A nanobody on a DUF2845 domain protein, swap by swap

What does a binder offer to an arginine on a β-strand when a second arginine sits close by? That pair is the most distinctive feature of the site we study here, on a DUF2845 domain-containing protein from Betaproteobacteria. The structures and the binding changes are all computed by a model; nothing here is measured at the bench.

The target reads: MKTLCLIALFCSSTMAFADSMRCEQSLVSTGDPLFMAQEKCGPPSDKREYSVPATYTNRHGKTVVDPNKRAAEHQVWTYNFGPNRLMVRINAINNKIEQIETLGYGK
The starting nanobody, our first reference, reads: QVQLVESGGGLVQSGDSLRLSCTASGRTFSIYLMGWYRQAPGKRRELVADILGDGSTWYADSVKGRFTISRDNTKDTVYLQMNSLKPEDTAVYYCNAMIGGSTPQYWGKGTQVTVSS

Computed backbone of the complex, before any changes:
């Protein structure tokens, strides 16, 4: 049973993602506004942005851009906390944190 | 729905090169991020490299300078060129795609890369 709990810790790699990121005495979680990560944890080490257009399927079965809906604004922030802590990546859509992922150790 | 199919894995010697391919099919228009993860036995799955639709890339430090990710949006295909391979690169390599909204990630079945000394 305790061996399975140890295996469960290693199985977190197959479950991929965390629910939160801790910064000093603060916690940032999935569902939070993205600005909370910057306020609680400072600016990210790397910041990538990408707009995804809204689409619909037209009457011919083709996916086309919907001009009546706003694009979804994606942001991918990476925090490098130094060599003794795992890096953390945040995926946000329209300034809402959707996923938090641990990466390898930082620099 | 998106399906991902990897190819290009194999058994090679240290110092060799391999090129992995991953082709997406289905509702691929809204994919914003494609990438490669790898998992060695007994280790957690780790992000190796990814690429946004605009071509911007990210690499794990362990592969910088040796691996190159690229994307052909006309074929909905992402490539991982792996040069100067080391035994430490031995793993199952998984293709991953992220779609906008709260939609879960999509994963390929993986392709084995084995680097012998």
């Amino acid at each position: 049973m305790k061996t399975l709990c140890l295996i469960a810790l290693f199985c977190s790699s197959t479950m991929a993602f965390a629910d939160s990121m801790r910064c000093e005495q603060s916690l940032v979680s999935t569902g939070d506004p993205l600005f909370m990560a910057q306020e609680k944890c400072g600016p990210p080490s790397d910041k990538r942005e990408y707009s995804v257009p809204a689409t619909y399927t037209n009457r011919h079965g083709k996916t086309v851009v919907d001009p009546n809906k706003r694009a979804a604004e994606h942001q991918v922030w990476t925090y490098n906390f130094g060599p003794n802590r795992l890096m953390v990546r945040i995926n946000a859509i329209n300034n809402k944190i959707e996923q938090i992922e641990t990466l390898g150790y930082g620099k | 729905q998106v399906q991902l199919v990897e190819s290009g894995g194999g058994l090679v010697q240290s110092g060799d090169s391999l090129r992995l391919s991953c082709t997406a099919s289905g509702r691929t228009f809204s994919i914003y991020l494609m990438g490669w993860y790898r998992q060695a036995p007994g280790k957690r799955r780790e992000l190796v490299a990814d690429i946004l639709g605009d071509g911007s890339t990210w690499y794990a430090d362990s592969v910088k300078g040796r691996f190159t990710i690229s994307r052909d949006n006309t074929k909905d295909t992402v490539y991982l060129q792996m040069n100067s391979l080391k035994p430490e690169d031995t793993a199952v390599y998984y293709c991953n795609a992220m779609i906008g909204g709260s939609t879960p990630q999509y994963w390929g079945k993986g392709t084995q890369v084995t680097v012998s000394s």

We number each chain sequentially from its first residue. The target's arginines are R48 and R89, and the binder's D50, in CDR2, forms salt bridges with both. Around them lie the target's Y50, V52 and H74, which meet CDR1, and its F17, Q99 and E101, which lie towards CDR3. Each mutant below is made from the current reference and compared with it.

Is the Y32L + G53N mutant an improvement over the reference for binding the target? In CDR1, Y32 packs against the target's Y50, V52 and H74 and hydrogen-bonds to N91; in CDR2, G53 only grazes Y50. No, the prediction is a step backward, and the reference stays. The model gives no reliable placement for the mutant, so new contacts can't be read. Leucine can't make the tyrosine's hydrogen bond, which may contribute, but G53N changes too.

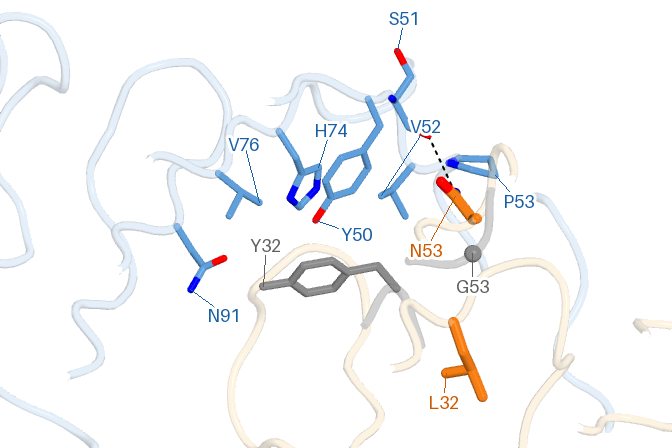
Y32L and G53N beside the target's Y50, V52, H74 and N91, with the old side chains in gray, the new in orange and the target in blue. The close-ups each come from a single predicted structure, whose polar contacts are dashed; the text follows the consensus of the predictions, so the two can differ.

Does R27K + D50G compromise recognition of the target? R27, in CDR1, lightly touches T57 of the target, while D50 holds R48 and R89. Yes, recognition is predicted to be compromised, and the reference stands. Again no dependable pose emerges. The likely reason is charge: glycine leaves two arginines without their acidic partner, whereas R27K keeps its positive charge.

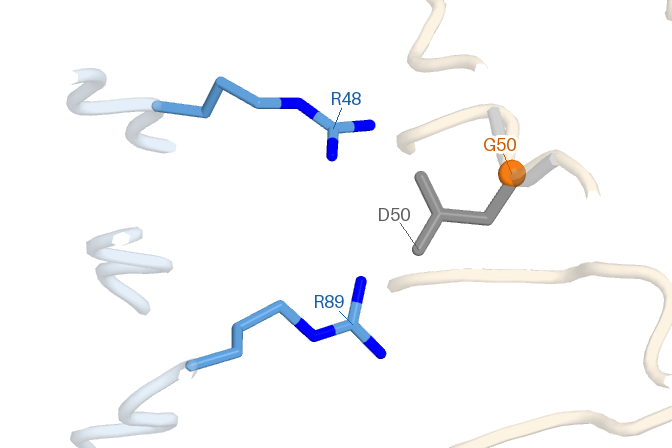
D50G near the target's R48 and R89, with the mutant laid onto the earlier design's pose.

Suppose the acid stays but grows longer. I was wondering whether you might tell me if D50E + Q105T makes this a weaker binder. D50 has its two arginines; Q105, in CDR3, packs on the target's F17 and hydrogen-bonds to Q99. Yes, a weaker binder, by prediction, so the reference is unchanged. The mutant's contacts can't be trusted. Threonine is shorter than glutamine and may lose reach towards Q99, but the two swaps can't be separated.

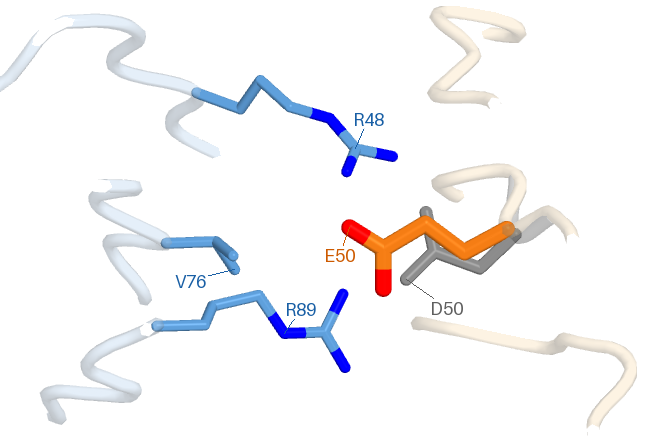
D50E near the target's R48 and R89, with the mutant laid onto the earlier design's pose.

What does T57Y + S102T + Q105R do to the strength of the complex? T57, in CDR2, brushes R48; S102, in CDR3, has no steady target contact; Q105 touches F17 and Q99 as before. It strengthens the complex, by a large predicted margin, and this mutant becomes the reference. R105 still packs on F17 and now forms a salt bridge with the target's E101, a natural match of opposite charges. T102 lightly meets H74 and I93, and Y57 touches R48 no more than T57 did. Elsewhere, the binder's R44 packs on L86, and W58 moves from L103 to D46. The salt bridge is an attractive explanation, but three swaps share the credit.

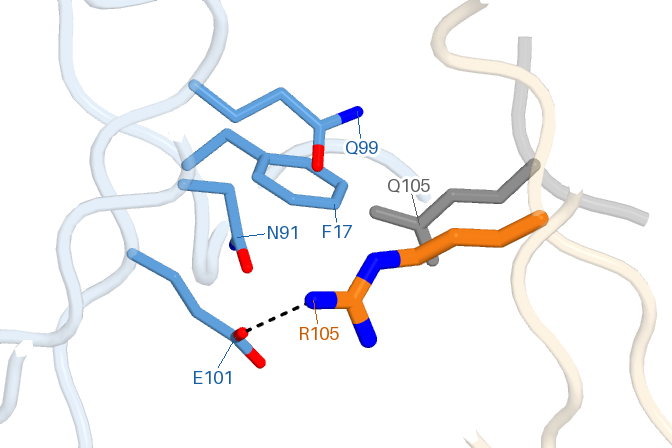
Q105R among the target's F17, Q99 and E101.

Is the I51L + S56G + Y57P mutant an improvement over this new reference? All three positions are in CDR2 and near the target's R48: I51 and Y57 touch it lightly, while S56 packs on it and hydrogen-bonds to it through its backbone. No, it's a large predicted step backward, and the reference holds. No pose is firm enough to interpret. Glycine has no side chain to pack on R48, which may be part of the loss.

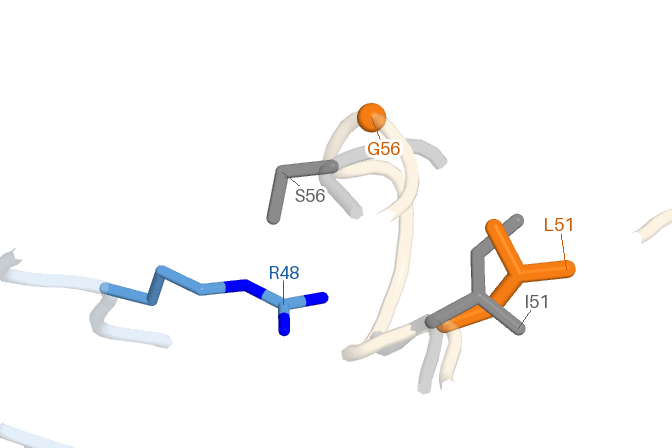
I51L and S56G near the target's R48.

Does G53N + G100N compromise recognition? G53 grazes Y50, and G100, in CDR3, lightly touches V52 and H74. Yes, badly, according to the model, and the reference remains. N100 does pack on V52, but N53 finds no steady partner and the whole pose shifts. The binder's Y32 loses its packing and hydrogen bond to H74, and R44 loses its hydrogen bond to the backbone of L103. Perhaps the added bulk at the glycines displaces the binder.

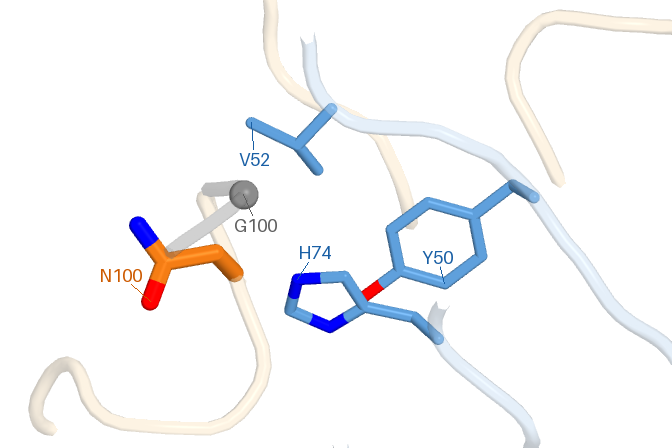
G100N beside the target's Y50, V52 and H74.

I was wondering whether you might tell me if Y32L + G53F + R105S weakens the binder. Y32 packs on Y50, V52 and H74 and hydrogen-bonds to H74; G53 grazes Y50; R105 packs on F17 and pairs with E101. Yes, it is predicted to be much weaker, and the reference is kept. No trustworthy arrangement comes back. Serine carries no charge to answer E101, a probable cost, though not the only change.

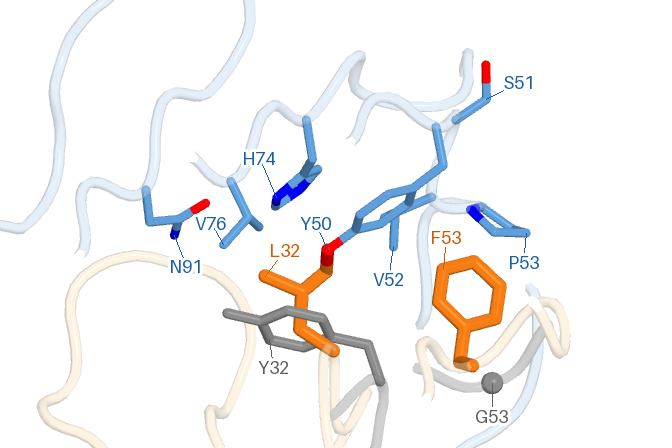
Y32L and G53F beside the target's Y50, V52 and H74.

What does Y32L + D54F + G101L do to the strength of the complex? Y32 has the contacts just described, D54 in CDR2 packs on Y50, and G101 in CDR3 hydrogen-bonds to H74 through its backbone. It weakens the complex greatly, the model predicts, and the reference stays put. The mutant's placement is uncertain. Leucine adds bulk where glycine had no side chain, which may crowd the H74 contact.

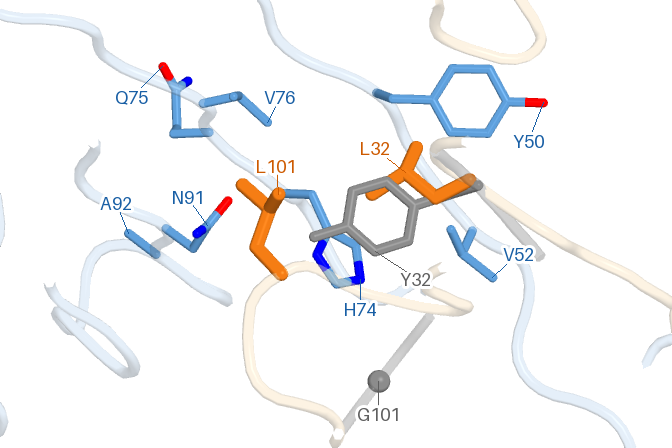
Y32L and G101L near the target's Y50, V52 and H74, with the mutant laid onto the earlier design's pose.

Is the Y32L + P104S mutant an improvement over the reference? Y32 still packs on Y50, V52 and H74 and hydrogen-bonds to H74, while P104, in CDR3, has no steady target contact. Yes, a large predicted improvement, and this mutant becomes the new reference. Yet L32 keeps only Y50 and H74, and S104 touches nothing steadily. The contacts don't explain the gain, and neither swap can claim it alone. They do show that Y32L is tolerable in this setting, despite its presence in earlier losing mutants.

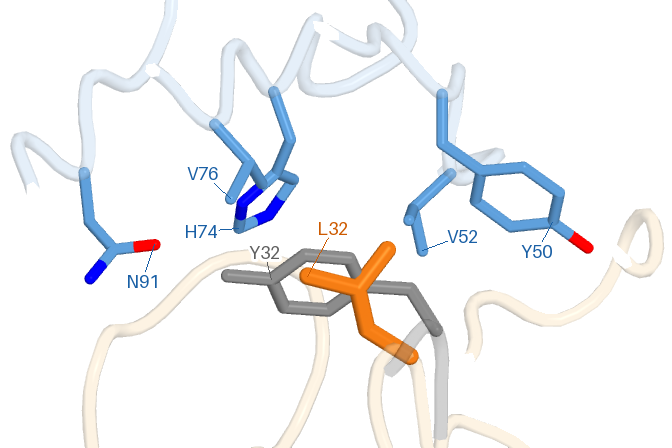
Y32L beside the target's Y50, V52 and H74.

Does L32H + G53F + R105F compromise recognition? L32 packs on Y50 and H74; G53 grazes Y50; R105 packs on F17, hydrogen-bonds to Q99 and pairs with E101. Yes, severely, by prediction, and the reference survives. H32 exchanges H74 for V52, F53 finds nothing steady, and F105 packs only on Q99. R44, D54 and S56 also lose contacts. Phenylalanine has no charge for E101, a likely part of the damage.

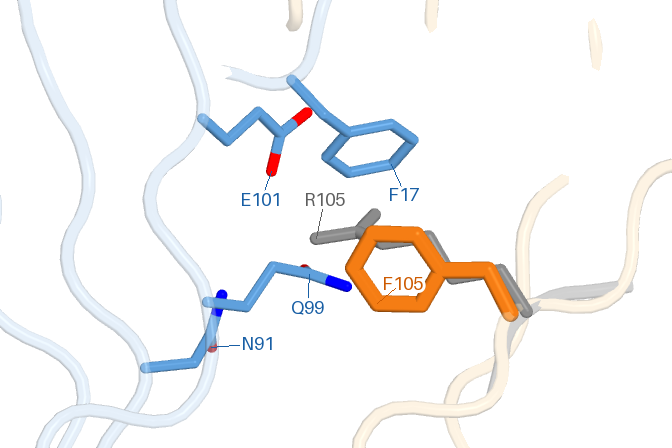
R105F among the target's F17, Q99 and E101.

I was wondering whether you might tell me if D50E + L52V + G53T gives a weaker binder. D50 bridges R48 and R89, L52 packs on R48 and Y50, and G53 grazes Y50. Yes, much weaker, the model expects, so the reference is retained. E50 keeps R89 but loses R48; V52 keeps Y50 but also loses R48; T53 has no steady contact. S56 exchanges its R48 contacts for a hydrogen bond to Y50, and W58 leaves D46. L32 gains V52 and Y57 gains a backbone hydrogen bond to R48, apparently too little to compensate. Valine's smaller size may explain its lost reach to R48.

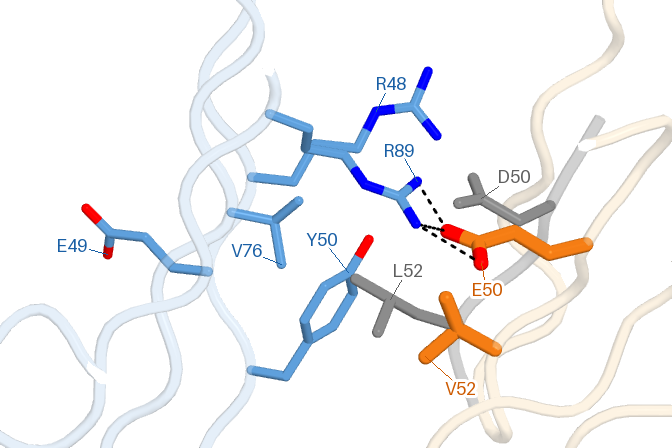
D50E and L52V near the target's R48, Y50 and R89.

What does D50K + I51G + G101D do to the strength of the complex? D50 holds both arginines, I51 brushes R48, and G101 has its backbone hydrogen bond to H74. It weakens the complex drastically, by prediction, and the reference doesn't move. The model offers no pose worth reading. Lysine puts a positive charge before two arginines, so repulsion is the likely problem.

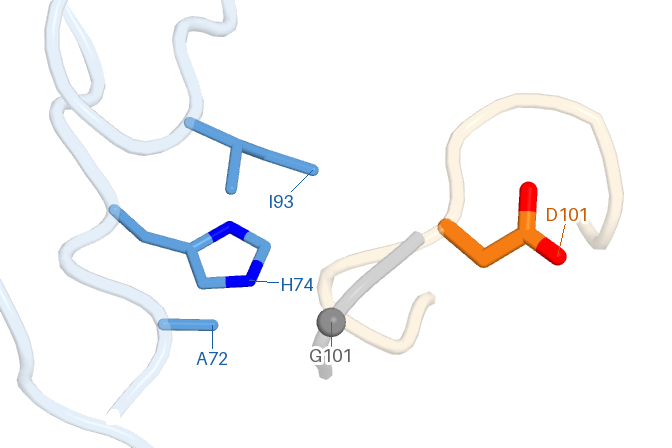
G101D near the target's A72, H74 and I93, with the mutant laid onto the earlier design's pose.

Would a larger residue than glycine at position 51 help? Is D50K + I51T + G101D an improvement over the reference, where D50, I51 and G101 make those same contacts? No, it's again far worse in the prediction, and the reference is unchanged. The pose is once more unreliable. Threonine doesn't rescue the combination, which fits the idea that the charge reversal at position 50 matters.

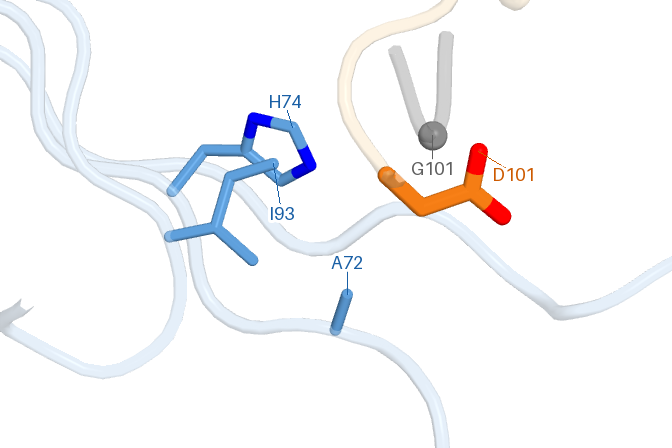
G101D near the target's A72, H74 and I93.

Does F29A + G101Y compromise recognition? F29, in CDR1, packs on the target's T63, and G101 hydrogen-bonds to H74 through its backbone. Yes, recognition is predicted to suffer, and the reference stands. A29 loses steady contact, as its small side chain would suggest, while Y101 packs on A72 in place of the H74 bond.

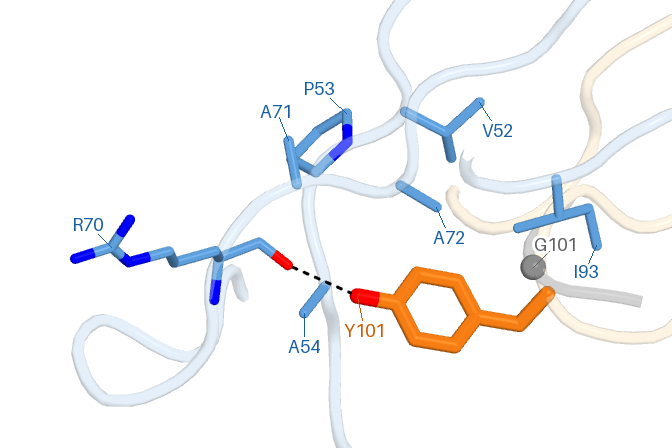
G101Y near the target's A71, A72 and I93.

I was wondering whether you might tell me if L32M + D50E + Y57D weakens the binder. L32 packs on Y50 and H74, D50 bridges both arginines, and Y57 brushes R48. Yes, by a wide predicted margin, and the reference is kept. Here the contacts don't explain the result: M32 adds V52, E50 keeps both salt bridges, and D57 still brushes R48. Only S56's packing on R48 disappears.

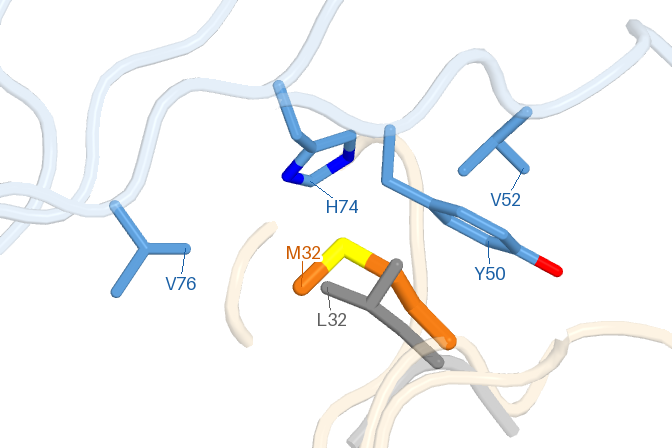
L32M beside the target's Y50, V52 and H74.

What does W58Y + G100V do to the strength of the complex? W58, in CDR2, packs on D46, T78, M87 and L103, and G100 lightly touches V52 and H74. It weakens the complex, the model predicts, so the reference remains. Y58 keeps D46 and T78 but loses M87 and L103, plausibly because tyrosine is smaller than tryptophan. V100 packs on V52, while F29 loses T63.

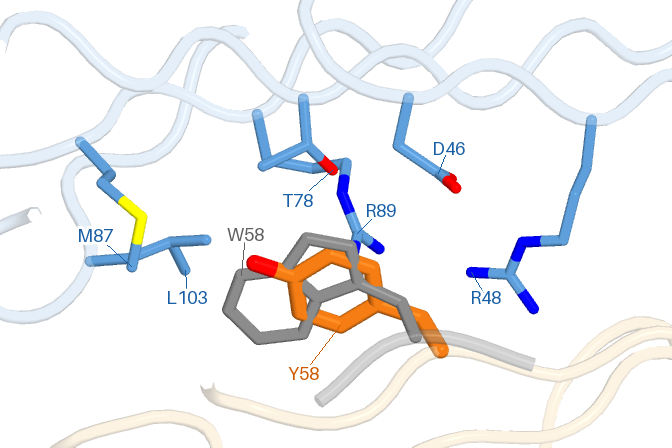
W58Y near the target's D46, T78, M87 and L103.

The best design is therefore the last reference, which carries Y32L, T57Y, S102T, P104S and Q105R and is predicted to bind far better than the start: QVQLVESGGGLVQSGDSLRLSCTASGRTFSILLMGWYRQAPGKRRELVADILGDGSYWYADSVKGRFTISRDNTKDTVYLQMNSLKPEDTAVYYCNAMIGGTTSRYWGKGTQVTVSS

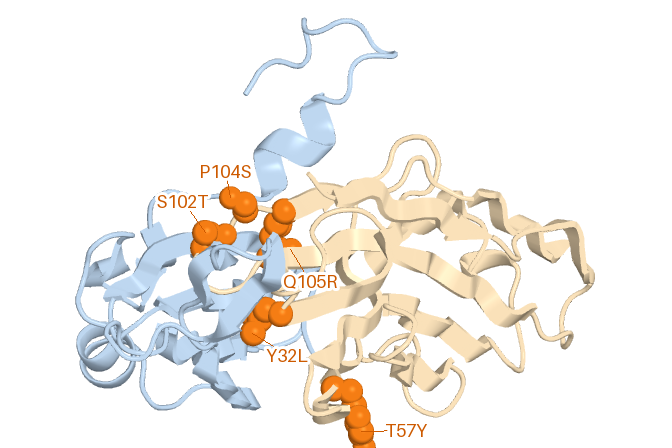
The whole final complex, with the target in pale blue, the binder in pale orange and the side chains that differ from the start as orange spheres.

So what does this target want from a binder? The predictions favor an acid at position 50, facing R48 and R89. Aspartate is the safest choice; every mutant with glutamate, glycine or lysine there loses, though always alongside other swaps. They favor arginine at 105, where it can meet E101, Q99 and F17; threonine, serine and phenylalanine all appear in losing mutants. Position 32 wants a side chain that packs on Y50 and H74, and leucine serves in the best design, but its benefit isn't isolated from P104S. A broad aromatic at 58 and phenylalanine at 29 look worth keeping, as does S56, whose backbone and side chain both meet R48. Avoid positive charge at 50, and be wary of adding side chains at G53, G100 and G101: every mutant that does so is predicted to lose, though none tests a glycine alone.